# Nanobody mutations against a transketolase C-terminal domain-containing protein

Target, a transketolase C-terminal domain-containing protein: MADNTCHFGLNHFFADNGLMDAETTTLYFPADGEQMKAVVKRIFFDKGLRFIFSIRSPVPYILKDGSSDQLLYGEGYEFIPGKEEVLRRGSAGYVVSYGDMVFRSLDAVERLRKGGLDVGLINKPTLNIVDEETIKLYGSSPFVVVVESIAQKTGLGSRLGSQLLERNLTPKYKCIGAIREGSSGLYEQINAQGLSVDGIIKAVKSVA

Starting nanobody, numbered sequentially along the chain: EVQLVESGGGLVQAGGSLRLSCVASGIYYLIHPRAWYRQPPGNERDWVATIHFGKTDYADSVKGRFTVSRDNAKNTLYLQMNSLEPEDTATYYCWDYFYDIWGQGTLVTVSS

Computed backbone of the complex, before any changes:
Amino acid sequence: MADNTCHFGLNHFFADNGLMDAETTTLYFPADGEQMKAVVKRIFFDKGLRFIFSIRSPVPYILKDGSSDQLLYGEGYEFIPGKEEVLRRGSAGYVVSYGDMVFRSLDAVERLRKGGLDVGLINKPTLNIVDEETIKLYGSSPFVVVVESIAQKTGLGSRLGSQLLERNLTPKYKCIGAIREGSSGLYEQINAQGLSVDGIIKAVKSVA
Amino acid sequence: EVQLVESGGGLVQAGGSLRLSCVASGIYYLIHPRAWYRQPPGNERDWVATIHFGKTDYADSVKGRFTVSRDNAKNTLYLQMNSLEPEDTATYYCWDYFYDIWGQGTLVTVSS
Repeated sequence: MADNTCHFGLNHFFADNGLMDAETTTLYFPADGEQMKAVVKRIFFDKGLRFIFSIRSPVPYILKDGSSDQLLYGEGYEFIPGKEEVLRRGSAGYVVSYGDMVFRSLDAVERLRKGGLDVGLINKPTLNIVDEETIKLYGSSPFVVVVESIAQKTGLGSRLGSQLLERNLTPKYKCIGAIREGSSGLYEQINAQGLSVDGIIKAVKSVA
Repeated sequence: EVQLVESGGGLVQAGGSLRLSCVASGIYYLIHPRAWYRQPPGNERDWVATIHFGKTDYADSVKGRFTVSRDNAKNTLYLQMNSLEPEDTATYYCWDYFYDIWGQGTLVTVSS
């Protein structure tokens, strides 16, 4: 009885030669329900075409680093359009993710850190705007792994690599995303296409 | 690894109360949806209650008698069962939605 997404792997946000330019269109991918509230509150009366993406399945709520009960995107959090958020700092490299892949990436990153790999994590909730300060942070690290649940060929990973190179930032670079269209079962497709927590760990280790 | 361990089951008279606990290990950075299920002897597993960050939902057969709650600091899920009836006799299981894992269960027997 899974309530499925009908189009796993069908979103192609960077396929149209820049029609998704930030001047007229902005893409928002809240990582959990609290960030969703903050995004909606912040952008509701903004001008322009604004897309806010969510999935129908519940997602976990993200805790503040070092806390067992304080929500990262809870009371006191203010969403800033265009800003990327450093969830974990790391000297080994960074995972960059958004939307429904942030919680899986956080789990993967924490397991890697416990295993001795000091990898960081970036949440990029405004997909089509570059945060110049934060891209310099992770772009100067030894590696960047983009993790996403939309089409890999035309997702963030297809754009961020050129954005890094244009800034003379040359980390080892890998992206994982949906590699084929799928039917039924969001979580079945996540597992089948290598986007599980273990899949993320494997991708990071391949460039570390 | 992620594990769930239930406790608090036992023998209780009809009309009595029990509190079940489910301790999760290996999950520190996220608040997951969690649920209680039960399996009466010789029957299939039935949904009892769900909690996702303070929002709760209950099967009709237990509304008003059972309360699910969560202590995030202890990573522990609770099921307070009041006004127990013999029909509540079952093995009670804790379930984590995202890892799709179950505890081994704790037996509750309600006698007249």

All structures and effects on binding described here were computed rather than measured.

## CDR3 and CDR1 near the target's Pro58 and Pro60

Trial 1 made Y97F in the binder's CDR3, where Tyr97 packed against the target's Pro58 and Tyr187. Carrying Y97F, the binder was predicted to attach about as firmly as the starting design, which remained the incumbent. Phe97 kept Tyr187 but lost Pro58, which the binder's His52 picked up. The tyrosine hydroxyl seemed to contribute little.

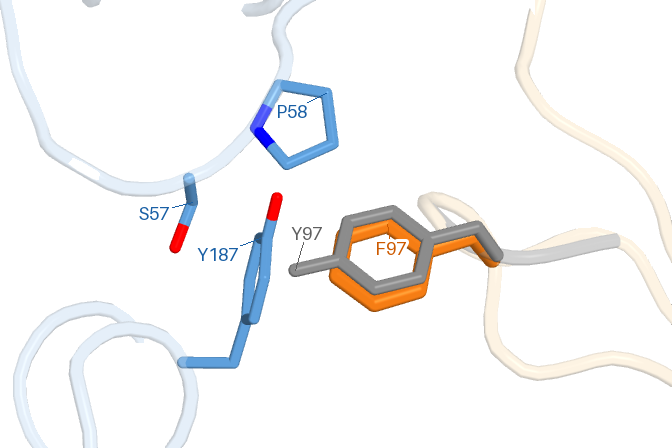
Y97F beside the target's Ser57, Pro58 and Tyr187, with the old side chain in gray, the new one in orange and the target's residues in blue. Only one of the repeated predictions is pictured each time, with dashes for its possible hydrogen bonds; the text counts only contacts that most of the models share.

Trial 2 made L30F in CDR1. Leu30 lay against a hydrophobic patch formed by the target's Pro60, Ile62 and Phe103. The variant was modelled to associate about as readily as the incumbent and was not kept. Phe30 held the same patch and also reached the target's Leu106 and Asp107. Bringing a nonpolar ring against a charged aspartate may have offset any benefit from the wider contact.

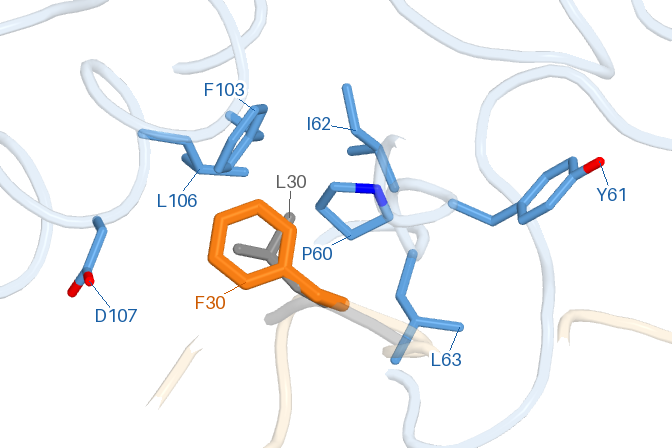
L30F with the target's Pro60, Ile62, Phe103, Leu106 and Asp107.

Trial 3 made H32M, replacing a CDR1 histidine that rested on the target's Pro60. The prediction flagged H32M as probably tighter than the incumbent, and it was carried forward. Met32 rested on the same proline. A flexible, nonpolar side chain may fit the proline ring better than a polar imidazole, and cost less to remove from water.

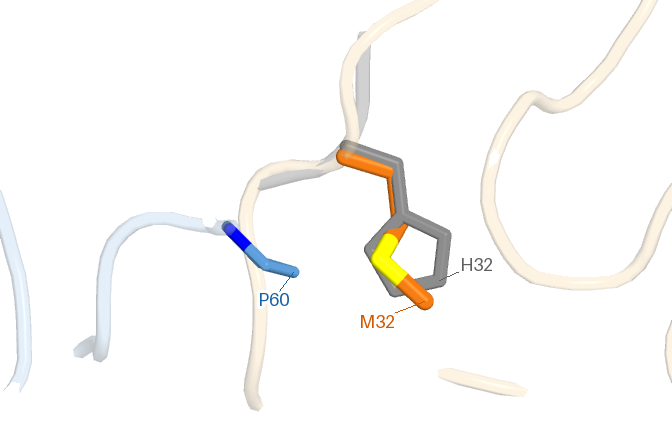
H32M next to the target's Pro60.

## CDR1 along the target's Tyr61 and Leu63

Trial 4 made Y28V, at a binder tyrosine that only grazed the target's Leu63 and Ser67. The computed effect on binding was neutral, and the incumbent stood. Val28 brushed the same residues just as lightly, suggesting that this side chain lay too far out for its ring to matter.

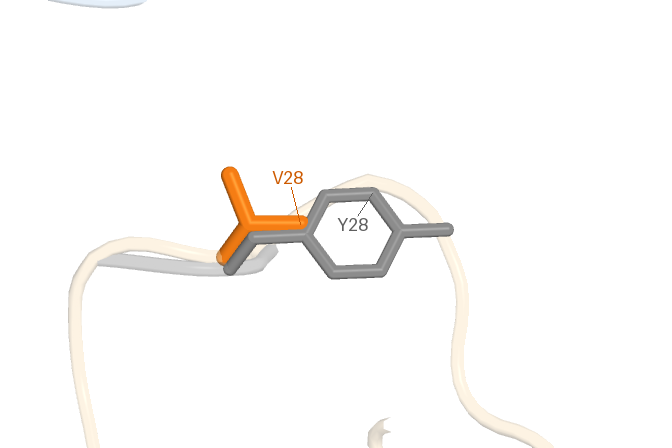
Y28V, with no target residue close enough to be drawn.

Trial 5 made Y29P. The binder's Tyr29 formed a backbone-to-backbone hydrogen bond with the target's Leu63. It also lay along Leu106, Asp107 and Glu110 of a target helix, hydrogen bonding to Asp107. With Y29P, predicted binding suffered badly, and the mutation was dropped. The variant could not be placed reliably on the target. Proline lacks an amide hydrogen and restricts the backbone, so it may have disrupted the pairing with Leu63.

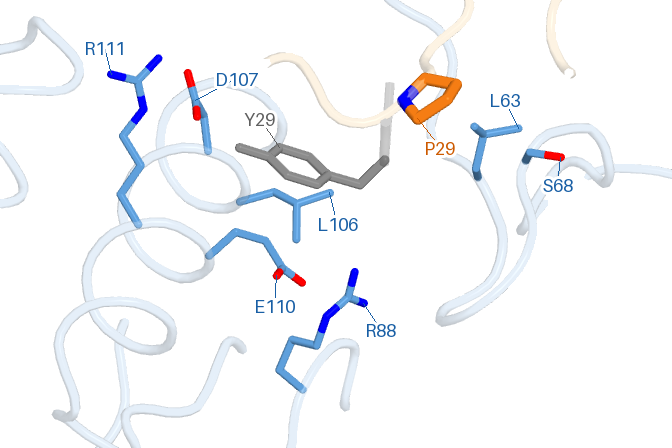
Y29P laid onto the earlier design's pose, near the target's Leu63, Leu106, Asp107 and Glu110.

Trial 6 made I31Y. The binder's Ile31 paired its backbone with that of the target's Tyr61 and leaned on the target's Leu63. Incorporating I31Y was expected to reduce affinity, so the incumbent stayed. Tyr31 preserved these contacts, but the binder's Leu30 lost the target's Leu106, and the binder's His52 lost its hydrogen bond to the backbone of the target's Val59. The larger ring may have nudged neighboring residues out of place.

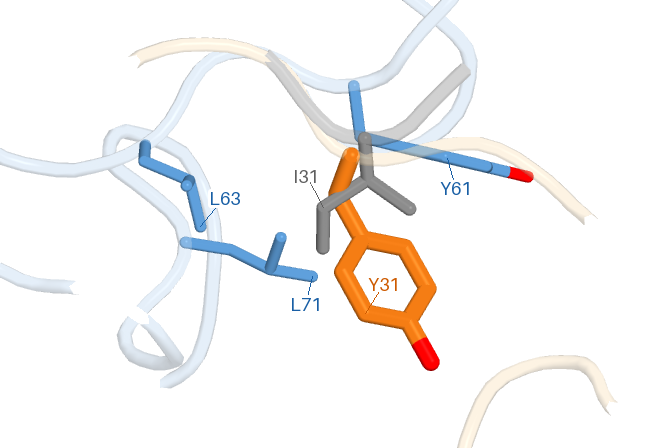
I31Y among the target's Tyr61, Leu63 and Leu71.

Trial 7 made I31F, again replacing the isoleucine beside the target's Tyr61 and Leu63. Carrying I31F, the binder was predicted to attach far less firmly, and the variant was set aside. No dependable bound arrangement emerged. Phenylalanine is hydrophobic like isoleucine, so the problem was more likely its shape and size. The contacts did not explain why it fared worse than tyrosine.

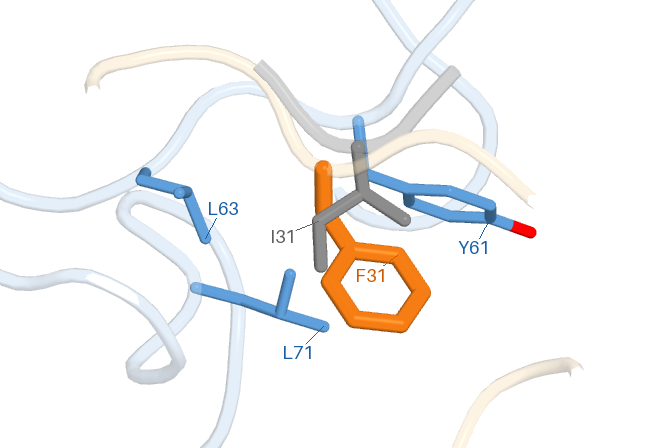
I31F with the target's Tyr61, Leu63 and Leu71.

Trial 8 made I31W at the same backbone-paired position. This variant was modelled to associate far less readily than the incumbent and was discarded. Its position on the target was also uncertain. Every aromatic tried here had lost ground, which suggested that the compact, β-branched isoleucine suited both the available space and the extended backbone.

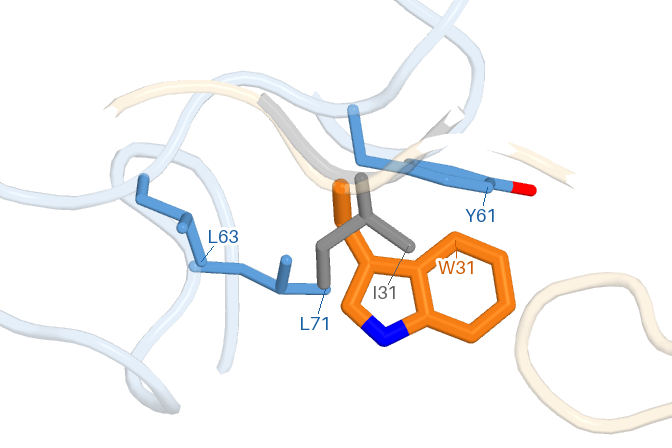
I31W beside the target's Tyr61, Leu63 and Leu71.

## Around the target's Phe103

Trial 9 made F98Y in CDR3. The binder's Phe98 sat among the target's Pro58, Val59, Pro60, Phe103 and Tyr187, and its backbone hydrogen bonded to Tyr187. The prediction flagged F98Y as probably looser than the incumbent, and it was not kept. Tyr98 retained only the contact with Phe103. This largely nonpolar site probably offered neither room nor a partner for a hydroxyl, displacing the ring.

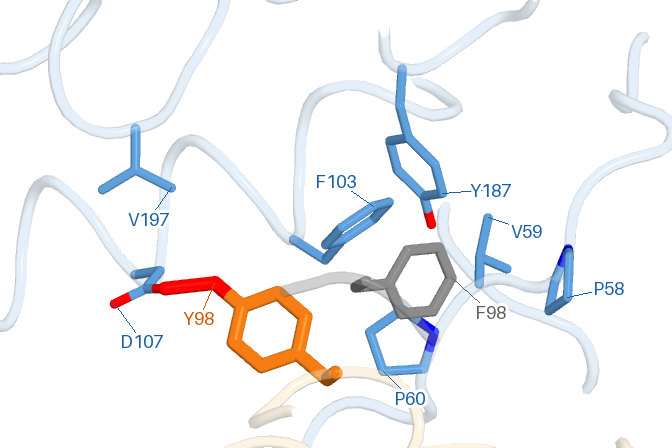
F98Y with the target's Pro58, Val59, Pro60, Phe103 and Tyr187.

Trial 10 made L30N in CDR1. In the incumbent, Leu30 touched the target's Pro60, Ile62, Phe103 and Leu106. The computed effect on binding was strongly unfavorable, and the mutation was dropped. The model found no convincing placement for the variant. Asparagine is close to leucine in size, so the likely cost was burying a polar amide against a greasy patch without hydrogen-bonding partners.

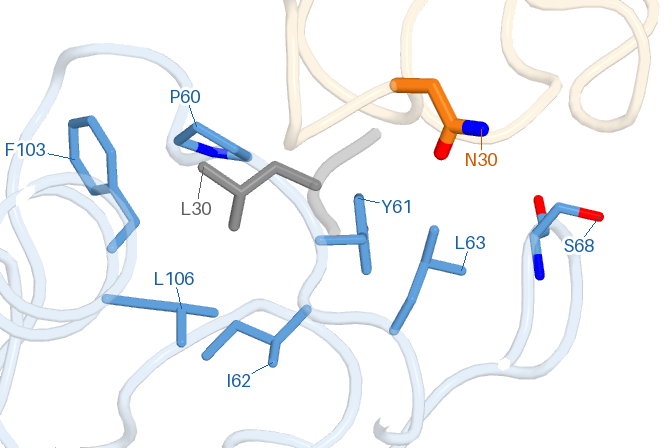
L30N laid onto the earlier design's pose, near the target's Pro60, Ile62, Phe103 and Leu106.

## CDR2 beside the target's Tyr61

Trial 11 made F53Y in CDR2, where the binder's Phe53 packed against the target's Tyr61 and Leu71. With F53Y, predicted binding improved, and the mutation joined H32M in the incumbent. Tyr53 kept the same partners, while the binder's His52 gained contact with the target's Pro58. No new hydrogen bond appeared, so the contacts explained the gain only in part. Unlike at position 98, the hydroxyl may have stayed in water while the ring remained seated.

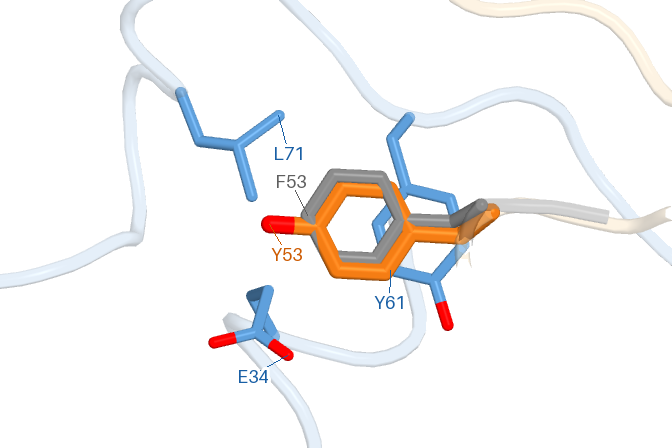
F53Y with the target's Glu34, Tyr61 and Leu71.

## CDR1 against the target helix

Trial 12 made Y29S. The binder's Tyr29 still paired with the backbone of the target's Leu63, lay along Leu106, Asp107 and Glu110, and hydrogen bonded to Asp107. Incorporating Y29S was expected to leave affinity about the same, and the incumbent stood. Ser29 kept the backbone pairing and the Leu106 contact, gave up the acidic residues, and formed a hydrogen bond to the target's Arg88. Set beside Y29P, this suggested that the backbone mattered more than the ring, although the new bond may have compensated for some losses.

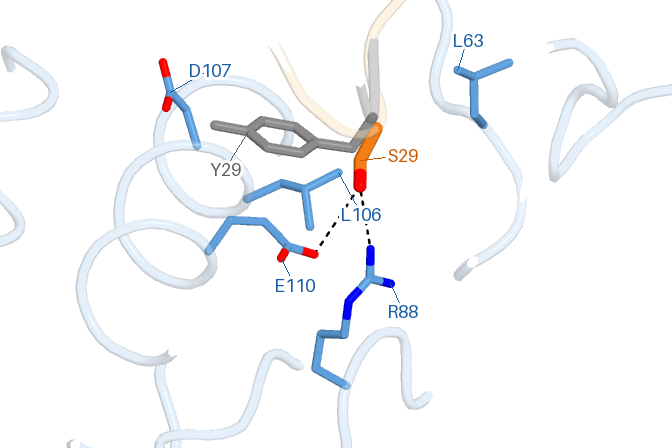
Y29S with the target's Leu63, Arg88, Leu106, Asp107 and Glu110.

Trial 13 made L30W, replacing the binder leucine on the target's Pro60, Ile62, Phe103 and Leu106. Carrying L30W, the binder was predicted to attach far less firmly, and the variant was set aside. Trp30 touched Pro60, Phe103 and Asp107 but lost Ile62 and Leu106. The binder's Tyr29 traded its hydrogen bond to the target's Asp107 for one to Lys114, and the binder's Pro33 came off the target's Pro60. Where phenylalanine had been tolerated, the larger indole apparently pushed the loop out of position.

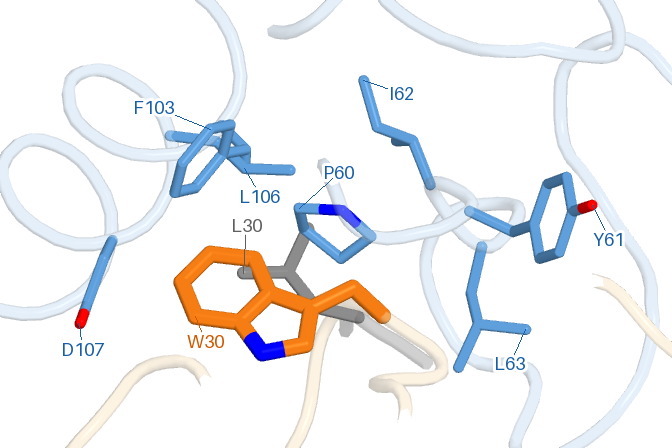
L30W among the target's Pro60, Ile62, Phe103, Leu106 and Asp107.

Trial 14 made L30G, removing the side chain from that same hydrophobic patch. The variant was modelled to associate more readily than the incumbent and replaced it, retaining H32M and F53Y. Gly30 only skimmed the target's Tyr61, Leu63 and Phe103. However, the binder's Tyr29 and Met32 now packed against Phe103, and the backbone of the binder's Phe98 gained a hydrogen bond to the target's Arg104. The freed space and flexibility probably let these residues settle closer. Glycine would do so without burying a polar side chain, as asparagine may have done, or crowding the loop like tryptophan.

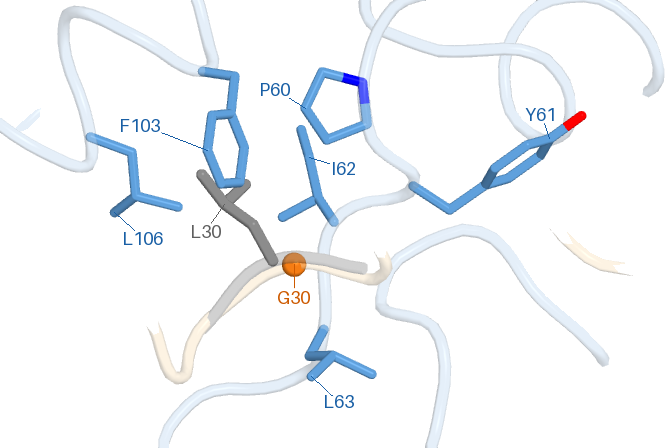
L30G with the target's Pro60, Tyr61, Ile62, Leu63, Phe103 and Leu106.

## The edge of CDR2

Trial 15 made G54K, at a binder glycine with no lasting contact with the target. The prediction flagged G54K as probably looser than the incumbent, and it was not kept. Lys54 found no steady partner either, so the contacts did not account for the loss. Glycine can adopt backbone angles that strain other residues, and it may have been supporting the turn next to the binder's Tyr53.

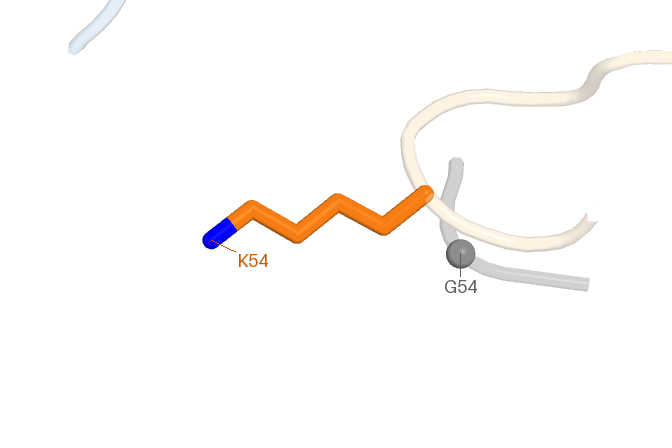
G54K, with no target residue near enough to be drawn.

## CDR3 between the target's Pro58 and Val197

Trial 16 made Y97R. In the incumbent, Tyr97 touched the target's Pro58, and its backbone hydrogen bonded to the target's Tyr187. The computed effect on binding was neutral, and the incumbent stayed. Arg97 kept the Pro58 contact, perhaps through the nonpolar stretch of its side chain, but lost the hydrogen bond. Together with Y97F, this pointed to a tolerant position where a charge could remain in water.

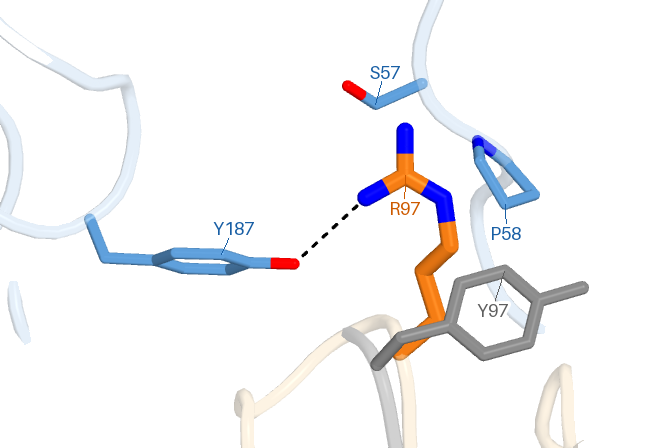
Y97R beside the target's Ser57, Pro58 and Tyr187.

Trial 17 made Y99W. The binder's Tyr99 packed against the target's Phe103 and Val197 and hydrogen bonded to Asp107. With Y99W, predicted binding suffered, and the mutation was dropped. Trp99 touched the target's Phe103, Arg104, Asp107 and Val197 but made no hydrogen bond to Asp107. Elsewhere in the binder, Tyr29 lost Asp107, Phe98 lost its backbone bond to Arg104, and Asp100 lost Tyr187. The broader ring probably could not make up for the missing hydroxyl and the disturbance to its neighbors.

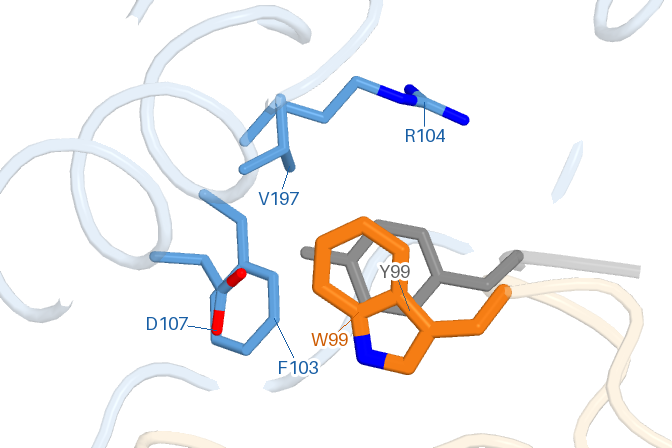
Y99W with the target's Phe103, Arg104, Asp107 and Val197.

## What the target wants from a binder

The best design overall came from trial 14 and carried L30G, H32M and F53Y. It was predicted to bind far better than the starting nanobody, with a confidently modelled interface.

Final sequence: EVQLVESGGGLVQAGGSLRLSCVASGIYYGIMPRAWYRQPPGNERDWVATIHYGKTDYADSVKGRFTVSRDNAKNTLYLQMNSLEPEDTATYYCWDYFYDIWGQGTLVTVSS

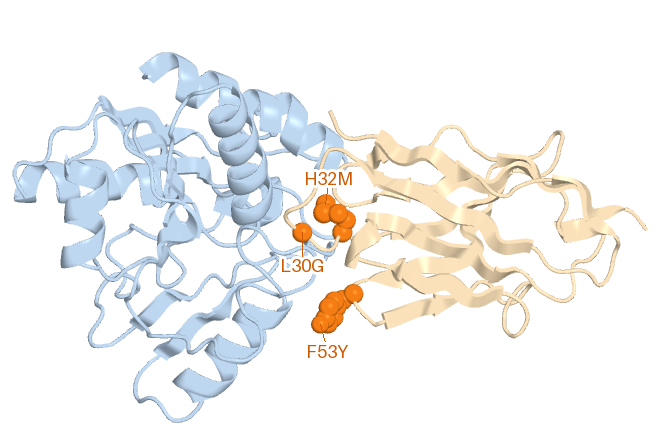
The whole final complex, with the target in pale blue, the binder in pale orange and the side chains that differ from the start as orange spheres.

The predictions favored a CDR1 that ran along the target's loop, with the backbones of binder residues 29 and 31 bonded to the target's Leu63 and Tyr61. Position 29 accepted tyrosine or serine, while position 31 preferred isoleucine. Glycine did best at 30, apparently by letting the binder's Tyr29 and Met32 reach the target's Phe103. At 32, methionine was favored over histidine against the target's Pro60.

In CDR2, the modelled interface used His52 to bond to the backbone of the target's Val59, and it favored tyrosine at 53 against the target's Tyr61 and Leu71. In CDR3, the predictions favored phenylalanine at 98, on the nonpolar surface around the target's Pro60 and Phe103, and tyrosine at 99, which combined packing with a hydrogen bond to the target's Asp107. Binder positions 28 and 97 tolerated the substitutions tried.

The predictions argued against proline at 29, asparagine or tryptophan at 30, aromatics at 31, lysine in place of Gly54, a hydroxyl on the ring at 98, and tryptophan at 99. Across these trials, they favored side chains that left room for the backbone pairing and for neighboring residues over larger ones that simply reached more of the target.